The target was prebacteriocin from Lactobacillales.

Target sequence: MKTRDEKVKAMMDQISTAYSDPDVKKSADAKKILLDSAKELEKSEDVDLVSTRLCKKIATYCFSHPKEPLRALVVLHDQVKHYAVKYDTTALTAMLAGTVWF

Starting antibody Fv: VH: EVQLVQSGAEVKKPGSSVKVSCKASGYTSALQVISWVRQAPGQGLEWMGEILIYNGVAYYAQKFQGRVTITADESTSTAYMELSSLRSEDTAVYYCARLDVDDEFLAYWGQGTLVTVSS VL: NFMLTQPHSVSESPGKTVTISCTRSSGSIGSSPVQWYQQRPGSAPTTVIYRNSKRPSGVPDRFSGSIDSSSNSASLTISGLKTEDEADYYCQSDDDSVLELVFGGGTKLTVL

Modelled complex:
């Protein structure tokens, strides 16, 4: 079982890995999402809230860029979603599977 | 409030290596990106590469690929630039500069480190 | 890969206005934001313009920046020139195809 400090460190490691991805570095919107989430995580240390907001921002990004959902952001979403209490992954999962649910 | 302090001037022989340090203080984010930029006497600015301090991932300008190594020690917020196989044309002032997290420009510059490569 | 070309030197009298150009050799100047750095002799560079036209805190509003798609260039304009503005000026933009920062060759501004 991880302590709060260990969870903060793990999530920060995951954010930094995505931030260093070459395709993320080319996207100002993606970089902003990750920078803001890192700052929120460092300030609040609230892994649950920050991961919830980050997952929602990633989902919004992917729906805004349906041809280019950036794999590094999808990977990050999957890594942090288990911290995100009450976050619903159904819409994003359907989109990435090539199925539109309306 | 953000300060970048570099190691002192060095005099090197051709064929040797130099390692310059850059300690960052007063930062506002864990995601610090440090660039290395050099300036030969009377010449312009030349980007060498950058590193994300937190995870040690570096990118290099193609011109320096194979001769430059940029590393970081996250625990001390210090970046390092090592240039190998030194030549006289490597005589320059070497700057580190920190990317502003929100506005994405080189907002904070170190004082510069003069490296002289003499035959 | 592209180059940023600047005039080697410009000069103008105190109180007047000067414009320093920065022409991109290939691809659109609008593809990546342009920064401008000022470097006084013996000092590290400082930023006077970022994202084409924005000023960092503490930079006087007599410094302005713009881009022009028809000439594929960026411009730094300094009005009300002061002797303290005498410095080298560099434009800079990102080459996203190779993830490199590209600097212009620099312009020496002399205030007579």

All structures and binding effects described here were computed, and none was measured.

## Design 1: heavy 52

The first change was phenylalanine in place of heavy Leu52 (numbering runs sequentially along each chain), a CDR-H2 residue that rested against target Ser16 and Tyr19. The modelled interaction became far weaker, and the starting antibody remained the template. No reliable pose emerged, so the contacts offered no explanation, though the ring may have been too bulky.

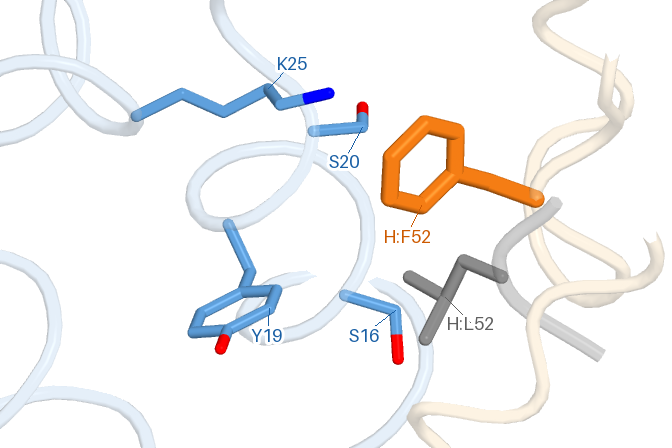
Phenylalanine (orange) in place of heavy Leu52 (gray), with target Ser16, Tyr19, Ser20 and Lys25 in blue. Throughout, dashed lines are the polar contacts of just the one model drawn; a bond that most other predictions lack is treated as absent in the text.

## Design 2: heavy 31

Isoleucine went in place of heavy Leu31, which reached from CDR-H1 to target Ser16, Tyr19, Leu35 and Ala38. This greatly weakened the modelled interaction and was dropped. The antibody could not be placed with confidence. Isoleucine is the same size as leucine but branches nearer the backbone, a shape that perhaps fitted poorly between the target's helices.

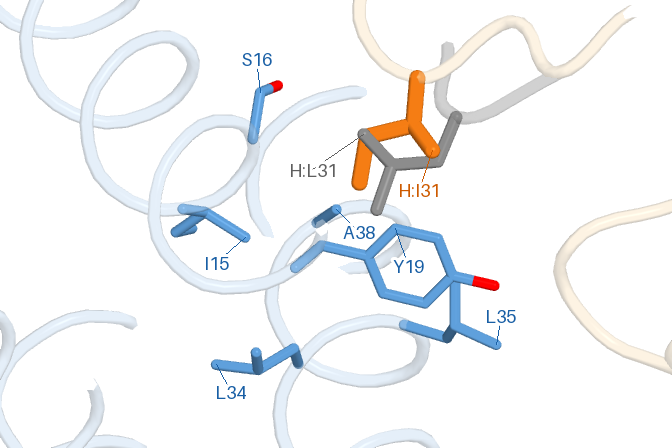
Isoleucine in place of heavy Leu31, among target Ser16, Tyr19, Leu35 and Ala38.

## Design 3: heavy 104

This design had glutamine in place of heavy Glu104, the CDR-H3 salt-bridge partner of target Lys31. The modelled interaction got stronger, making this the template. Glutamine only grazed target Tyr19, Lys31 and Leu35, so its contacts did not explain the gain. A neutral amide may have been easier to shield from water beside the tyrosine and leucine.

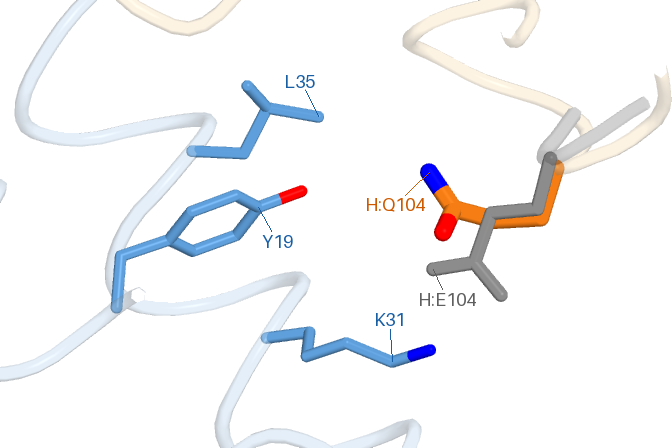
Glutamine in place of heavy Glu104, near target Tyr19, Lys31 and Leu35.

## Design 4: heavy 59 and light 99

Proline in place of heavy Tyr59 (CDR-H2) came with isoleucine in place of light Leu99 (CDR-L3). On the target, the tyrosine had hydrogen-bonded to the Ser20 backbone and leaned on Lys25, while the leucine touched Pro22 and Lys26. The modelled interaction weakened, and neither change was kept.

Proline scarcely reached target Lys25, and isoleucine met Pro22, Lys25 and Lys26. Target Tyr19 now lay against heavy Val33 instead of heavy Leu31. The lost hydrogen bond or the shifted packing could have been responsible.

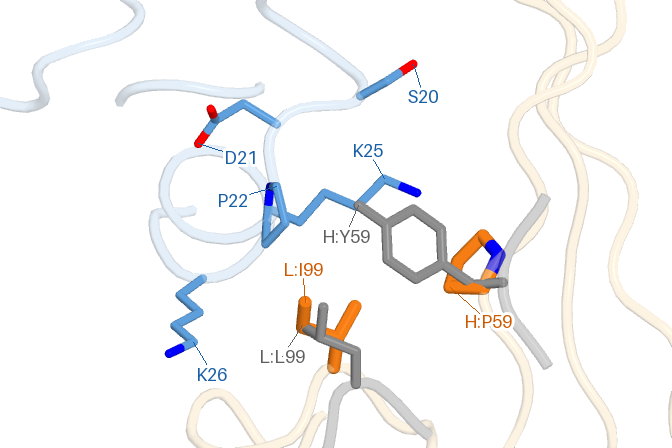
Proline in place of heavy Tyr59 and isoleucine in place of light Leu99, with target Ser20, Pro22, Lys25 and Lys26.

## Design 5: light 96

In CDR-L3, isoleucine was put in place of light Asp96, which had lain against target Lys26. The result was a stronger modelled interaction and a new template. Isoleucine only brushed that lysine, but light Leu99 gained packing against target Lys25, suggesting that the benefit came indirectly from how the loop settled.

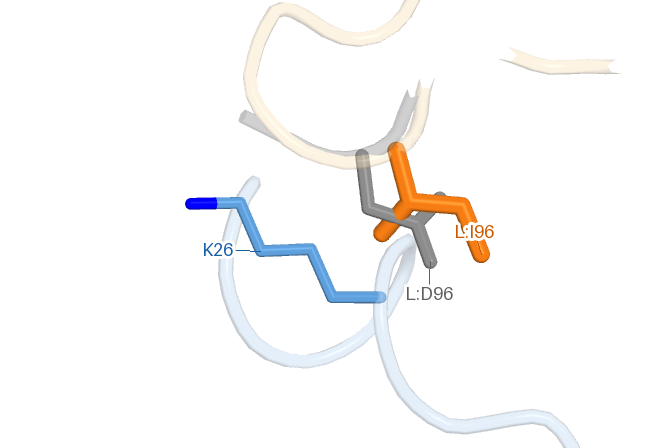
Isoleucine in place of light Asp96, beside target Lys26.

## Design 6: heavy 52

Tyrosine was tried in place of heavy Leu52, which in this template touched target Tyr19. The modelled interaction was much weaker, so leucine stayed. The new ring contacted target Tyr19, Ser20 and Lys25 and hydrogen-bonded to the lysine, while heavy Tyr54 gained packing and a hydrogen bond with target Lys9. These added contacts did not explain the loss, but together with Design 1 the result suggested a site unsuited to aromatic rings.

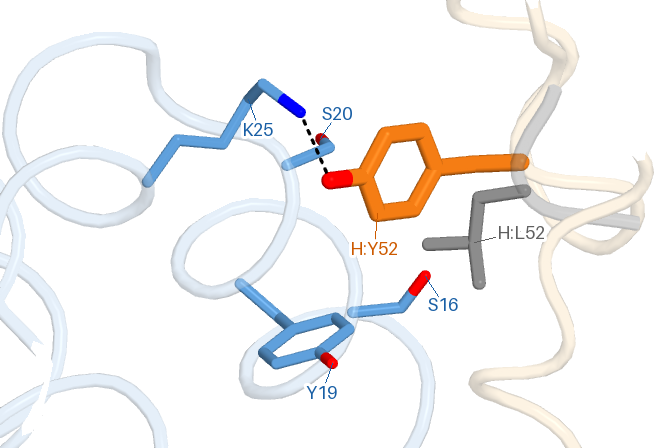
Tyrosine in place of heavy Leu52, with target Ser16, Tyr19, Ser20 and Lys25.

## Design 7: heavy 55 and light 99

The changes were leucine in place of heavy Asn55 (CDR-H2) and methionine in place of light Leu99. The asparagine had touched target Ser16 and hydrogen-bonded to its backbone and to Ser20; light Leu99 had covered target Pro22, Lys25 and Lys26. The modelled interaction weakened sharply, and the template stood. There was no trustworthy pose to inspect. Leucine's side chain cannot form asparagine's hydrogen bonds, a plausible cause, although the methionine may also have contributed.

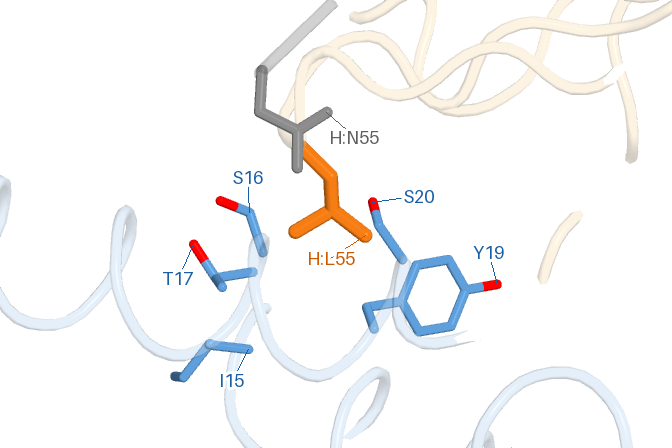
Leucine in place of heavy Asn55, laid onto the template's pose near target Ser16, Thr17 and Ser20.

## Design 8: heavy 54 and 104

Arginine in place of heavy Tyr54 (CDR-H2) was combined with glutamate in place of heavy Gln104. The tyrosine had lain across target Met12, Asp13 and Ser16, hydrogen-bonding to Asp13, and the glutamine had skimmed target Tyr19, Lys31 and Leu35. The pair strengthened the modelled interaction, and both entered the template.

Arginine kept the contact with target Met12 and formed a salt bridge with Asp13, while glutamate restored the bridge to target Lys31. Heavy Leu52 also regained target Ser16. Charge pairing may have helped, but neither change could be credited alone, and glutamine had earlier outperformed this glutamate.

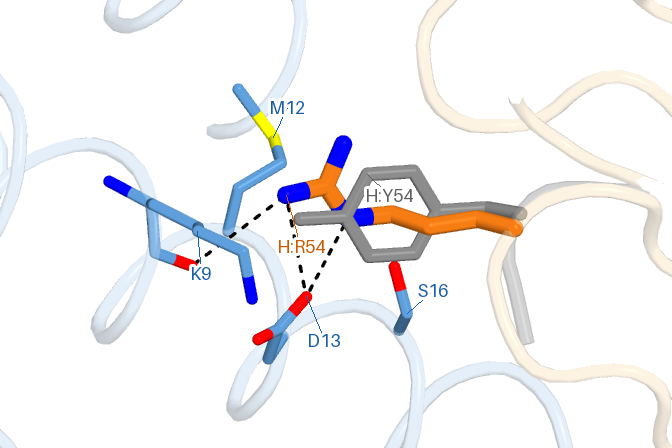
Arginine in place of heavy Tyr54, with target Lys9, Met12, Asp13 and Ser16.

## Design 9: heavy 54 and light 99

This design carried serine in place of heavy Arg54, the partner of target Met12 and Asp13, and isoleucine in place of light Leu99, which met target Pro22, Lys25 and Lys26. A far weaker modelled interaction ruled the pair out.

Serine hydrogen-bonded to target Ser16 but reached neither of arginine's partners, and isoleucine lost target Lys26. Either loss may have mattered, and a new salt bridge from heavy Glu74 to target Lys9 evidently did not compensate.

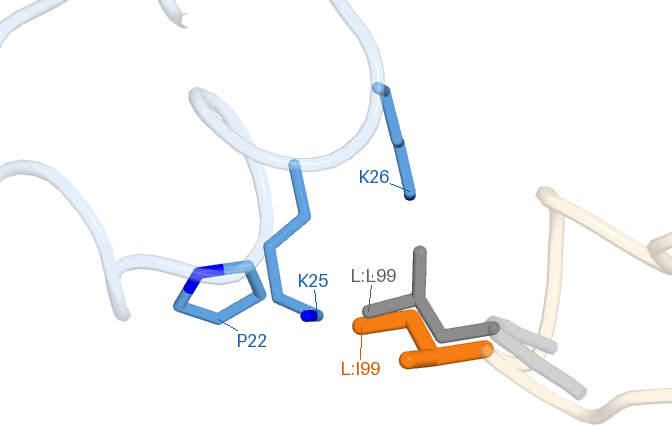
Isoleucine in place of light Leu99, beside target Pro22, Lys25 and Lys26.

## Design 10: heavy 55 and 102

Aspartate went in place of heavy Asn55, and glutamate in place of heavy Asp102 (CDR-H3). The asparagine had hydrogen-bonded to the target's Ser16 backbone and Ser20, and heavy Asp102 had paired with target Lys39. The modelled interaction got weaker, and both changes were discarded.

Heavy Asp55 held only the bond to target Ser20. Glutamate kept the salt bridge and added target Leu35, and heavy Arg54 reached target Ser16. Aspartate cannot donate a hydrogen bond to a backbone carbonyl, which may explain the loss, though this change was not tested alone.

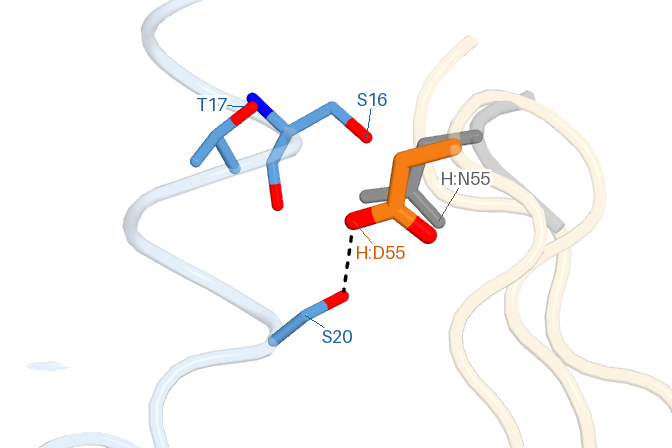
Aspartate in place of heavy Asn55, near target Ser16, Thr17 and Ser20.

## Design 11: heavy 101 and light 94

Leucine in place of heavy Val101 (CDR-H3) was paired with asparagine in place of light Asp94 (CDR-L3). The valine had touched target Leu35, whereas the aspartate had no lasting target contact. The modelled interaction grew stronger, and both were carried forward.

Leucine spanned target Tyr19 and Leu35, and the backbone of heavy Ala30 regained a hydrogen bond to target Glu42. The asparagine still made no steady contact. Fuller hydrophobic packing was a likely reason, although an indirect light-chain effect remained possible.

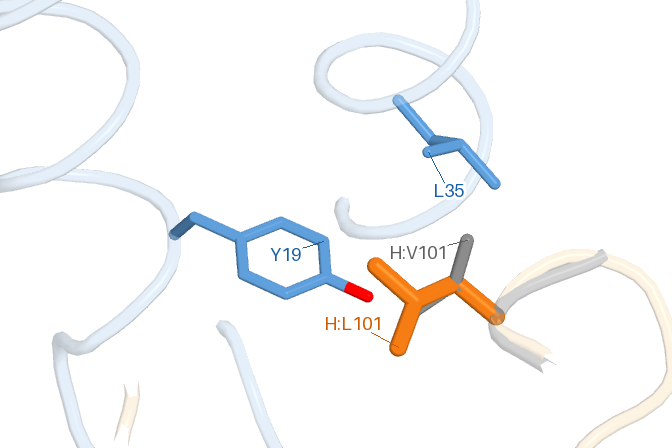
Leucine in place of heavy Val101, with target Tyr19 and Leu35.

## Design 12: heavy 54

Tyrosine returned in place of heavy Arg54, which had touched target Met12 and bridged to Asp13. The modelled interaction was about the same, and the template kept arginine. Tyrosine again covered target Met12, Asp13 and Ser16 and hydrogen-bonded to Asp13. Both side chains apparently served by offering a long packing surface with a polar tip.

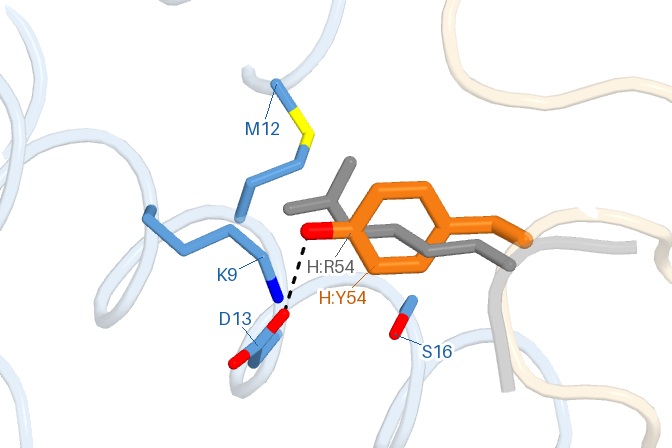
Tyrosine in place of heavy Arg54, with target Lys9, Met12, Asp13 and Ser16.

## Design 13: heavy 28 and 59

Arginine in place of heavy Thr28 (CDR-H1) accompanied threonine in place of heavy Tyr59. Heavy Thr28 had just reached target Glu42; the tyrosine had bonded to the target's Ser20 backbone and rested on Pro22 and Lys25. With the modelled interaction essentially unchanged, neither was adopted. Arginine also only skimmed target Glu42, while the new threonine hydrogen-bonded to target Lys25, perhaps offsetting the ring's lost contacts.

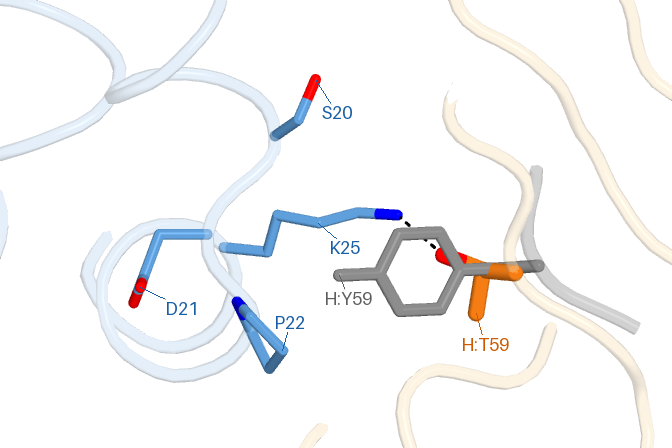
Threonine in place of heavy Tyr59, near target Ser20, Pro22 and Lys25.

## Design 14: heavy 59

Aspartate was put in place of heavy Tyr59, which contacted target Ser20, Pro22 and Lys25. The modelled interaction held roughly steady, and tyrosine was retained. Aspartate formed a salt bridge with target Lys25, seemingly an even trade for the ring's packing and hydrogen bond.

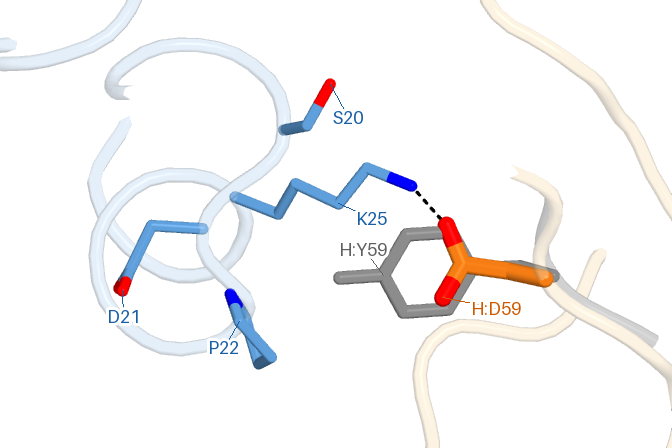
Aspartate in place of heavy Tyr59, near target Ser20, Pro22 and Lys25.

## Design 15: heavy 29 and light 32

Leucine went in place of heavy Ser29 (CDR-H1), which grazed target Glu42, and asparagine in place of light Ser32 (CDR-L1), which had no persistent target contact. The modelled interaction hardly moved, leaving the template as it was. Leucine likewise only grazed the glutamate and asparagine found no steady partner, so both were probably too peripheral to matter.

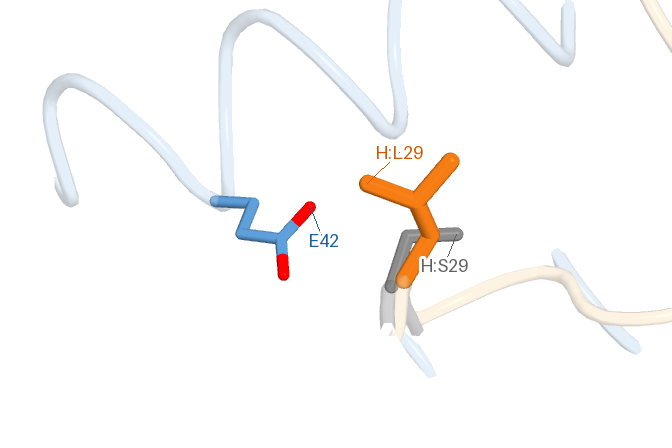
Leucine in place of heavy Ser29, beside target Glu42.

## Design 16: heavy 31 and light 53

Phenylalanine in place of heavy Leu31 came with aspartate in place of light Ser53 (CDR-L2). The leucine had nestled among target Ser16, Tyr19, Leu35 and Ala38, and the serine had no stable target contact. The modelled interaction stayed about level, and the template was kept.

Phenylalanine exchanged target Leu35 for Ile15, heavy Ala30 gained packing against target Ala38 and Glu42, and aspartate remained unengaged. Set beside Design 2, this suggested that the site tolerated bulk better than branching near the backbone.

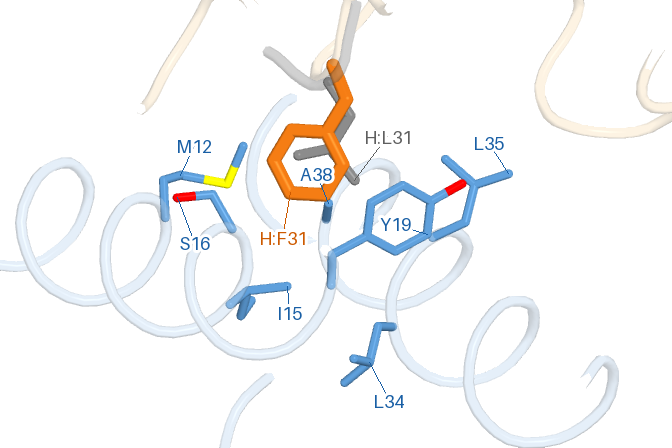
Phenylalanine in place of heavy Leu31, among target Ile15, Ser16, Tyr19, Leu35 and Ala38.

## What the predictions favored

Design 11 was the best overall, with a confidently predicted interface and a far stronger modelled interaction than the starting antibody. It differed from the start by heavy Arg54 and Leu101 and light Asn94 and Ile96.

Its sequence: VH: EVQLVQSGAEVKKPGSSVKVSCKASGYTSALQVISWVRQAPGQGLEWMGEILIRNGVAYYAQKFQGRVTITADESTSTAYMELSSLRSEDTAVYYCARLDLDDEFLAYWGQGTLVTVSS VL: NFMLTQPHSVSESPGKTVTISCTRSSGSIGSSPVQWYQQRPGSAPTTVIYRNSKRPSGVPDRFSGSIDSSSNSASLTISGLKTEDEADYYCQSNDISVLELVFGGGTKLTVL

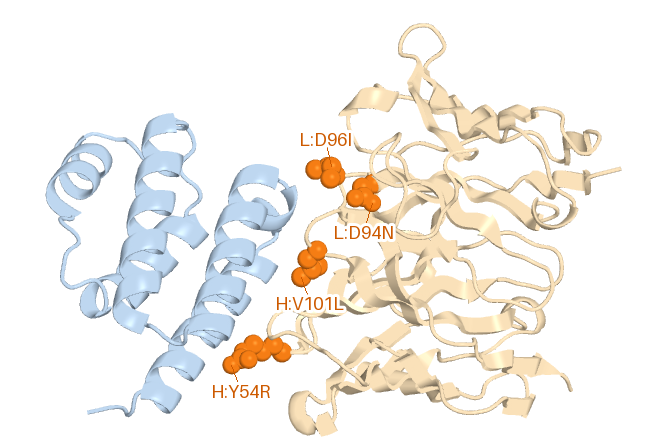
The whole complex, with the target pale blue, the antibody pale orange and side chains that differ from the start as orange spheres.

The predictions favored hydrophobic side chains around target Ser16, Tyr19 and Leu35, supplied by leucines at heavy 31, 52 and 101. Beside these, they favored asparagine at heavy 55, hydrogen-bonding to target Ser16 and Ser20, and either arginine or tyrosine at heavy 54, reaching target Met12 and Asp13. Light Leu99 covered target Pro22, Lys25 and Lys26, with isoleucine preferred to aspartate at light 96. Heavy 59 accepted tyrosine, threonine or aspartate facing target Lys25. Heavy Asp102 and Glu104 paired with target Lys39 and Lys31, though the latter bridge appeared dispensable.

The clearest things to avoid were aromatic rings at heavy 52 and isoleucine at heavy 31. On the less certain evidence of paired changes, the predictions also disfavored serine at heavy 54, leucine or aspartate at heavy 55, proline at heavy 59 and isoleucine at light 99.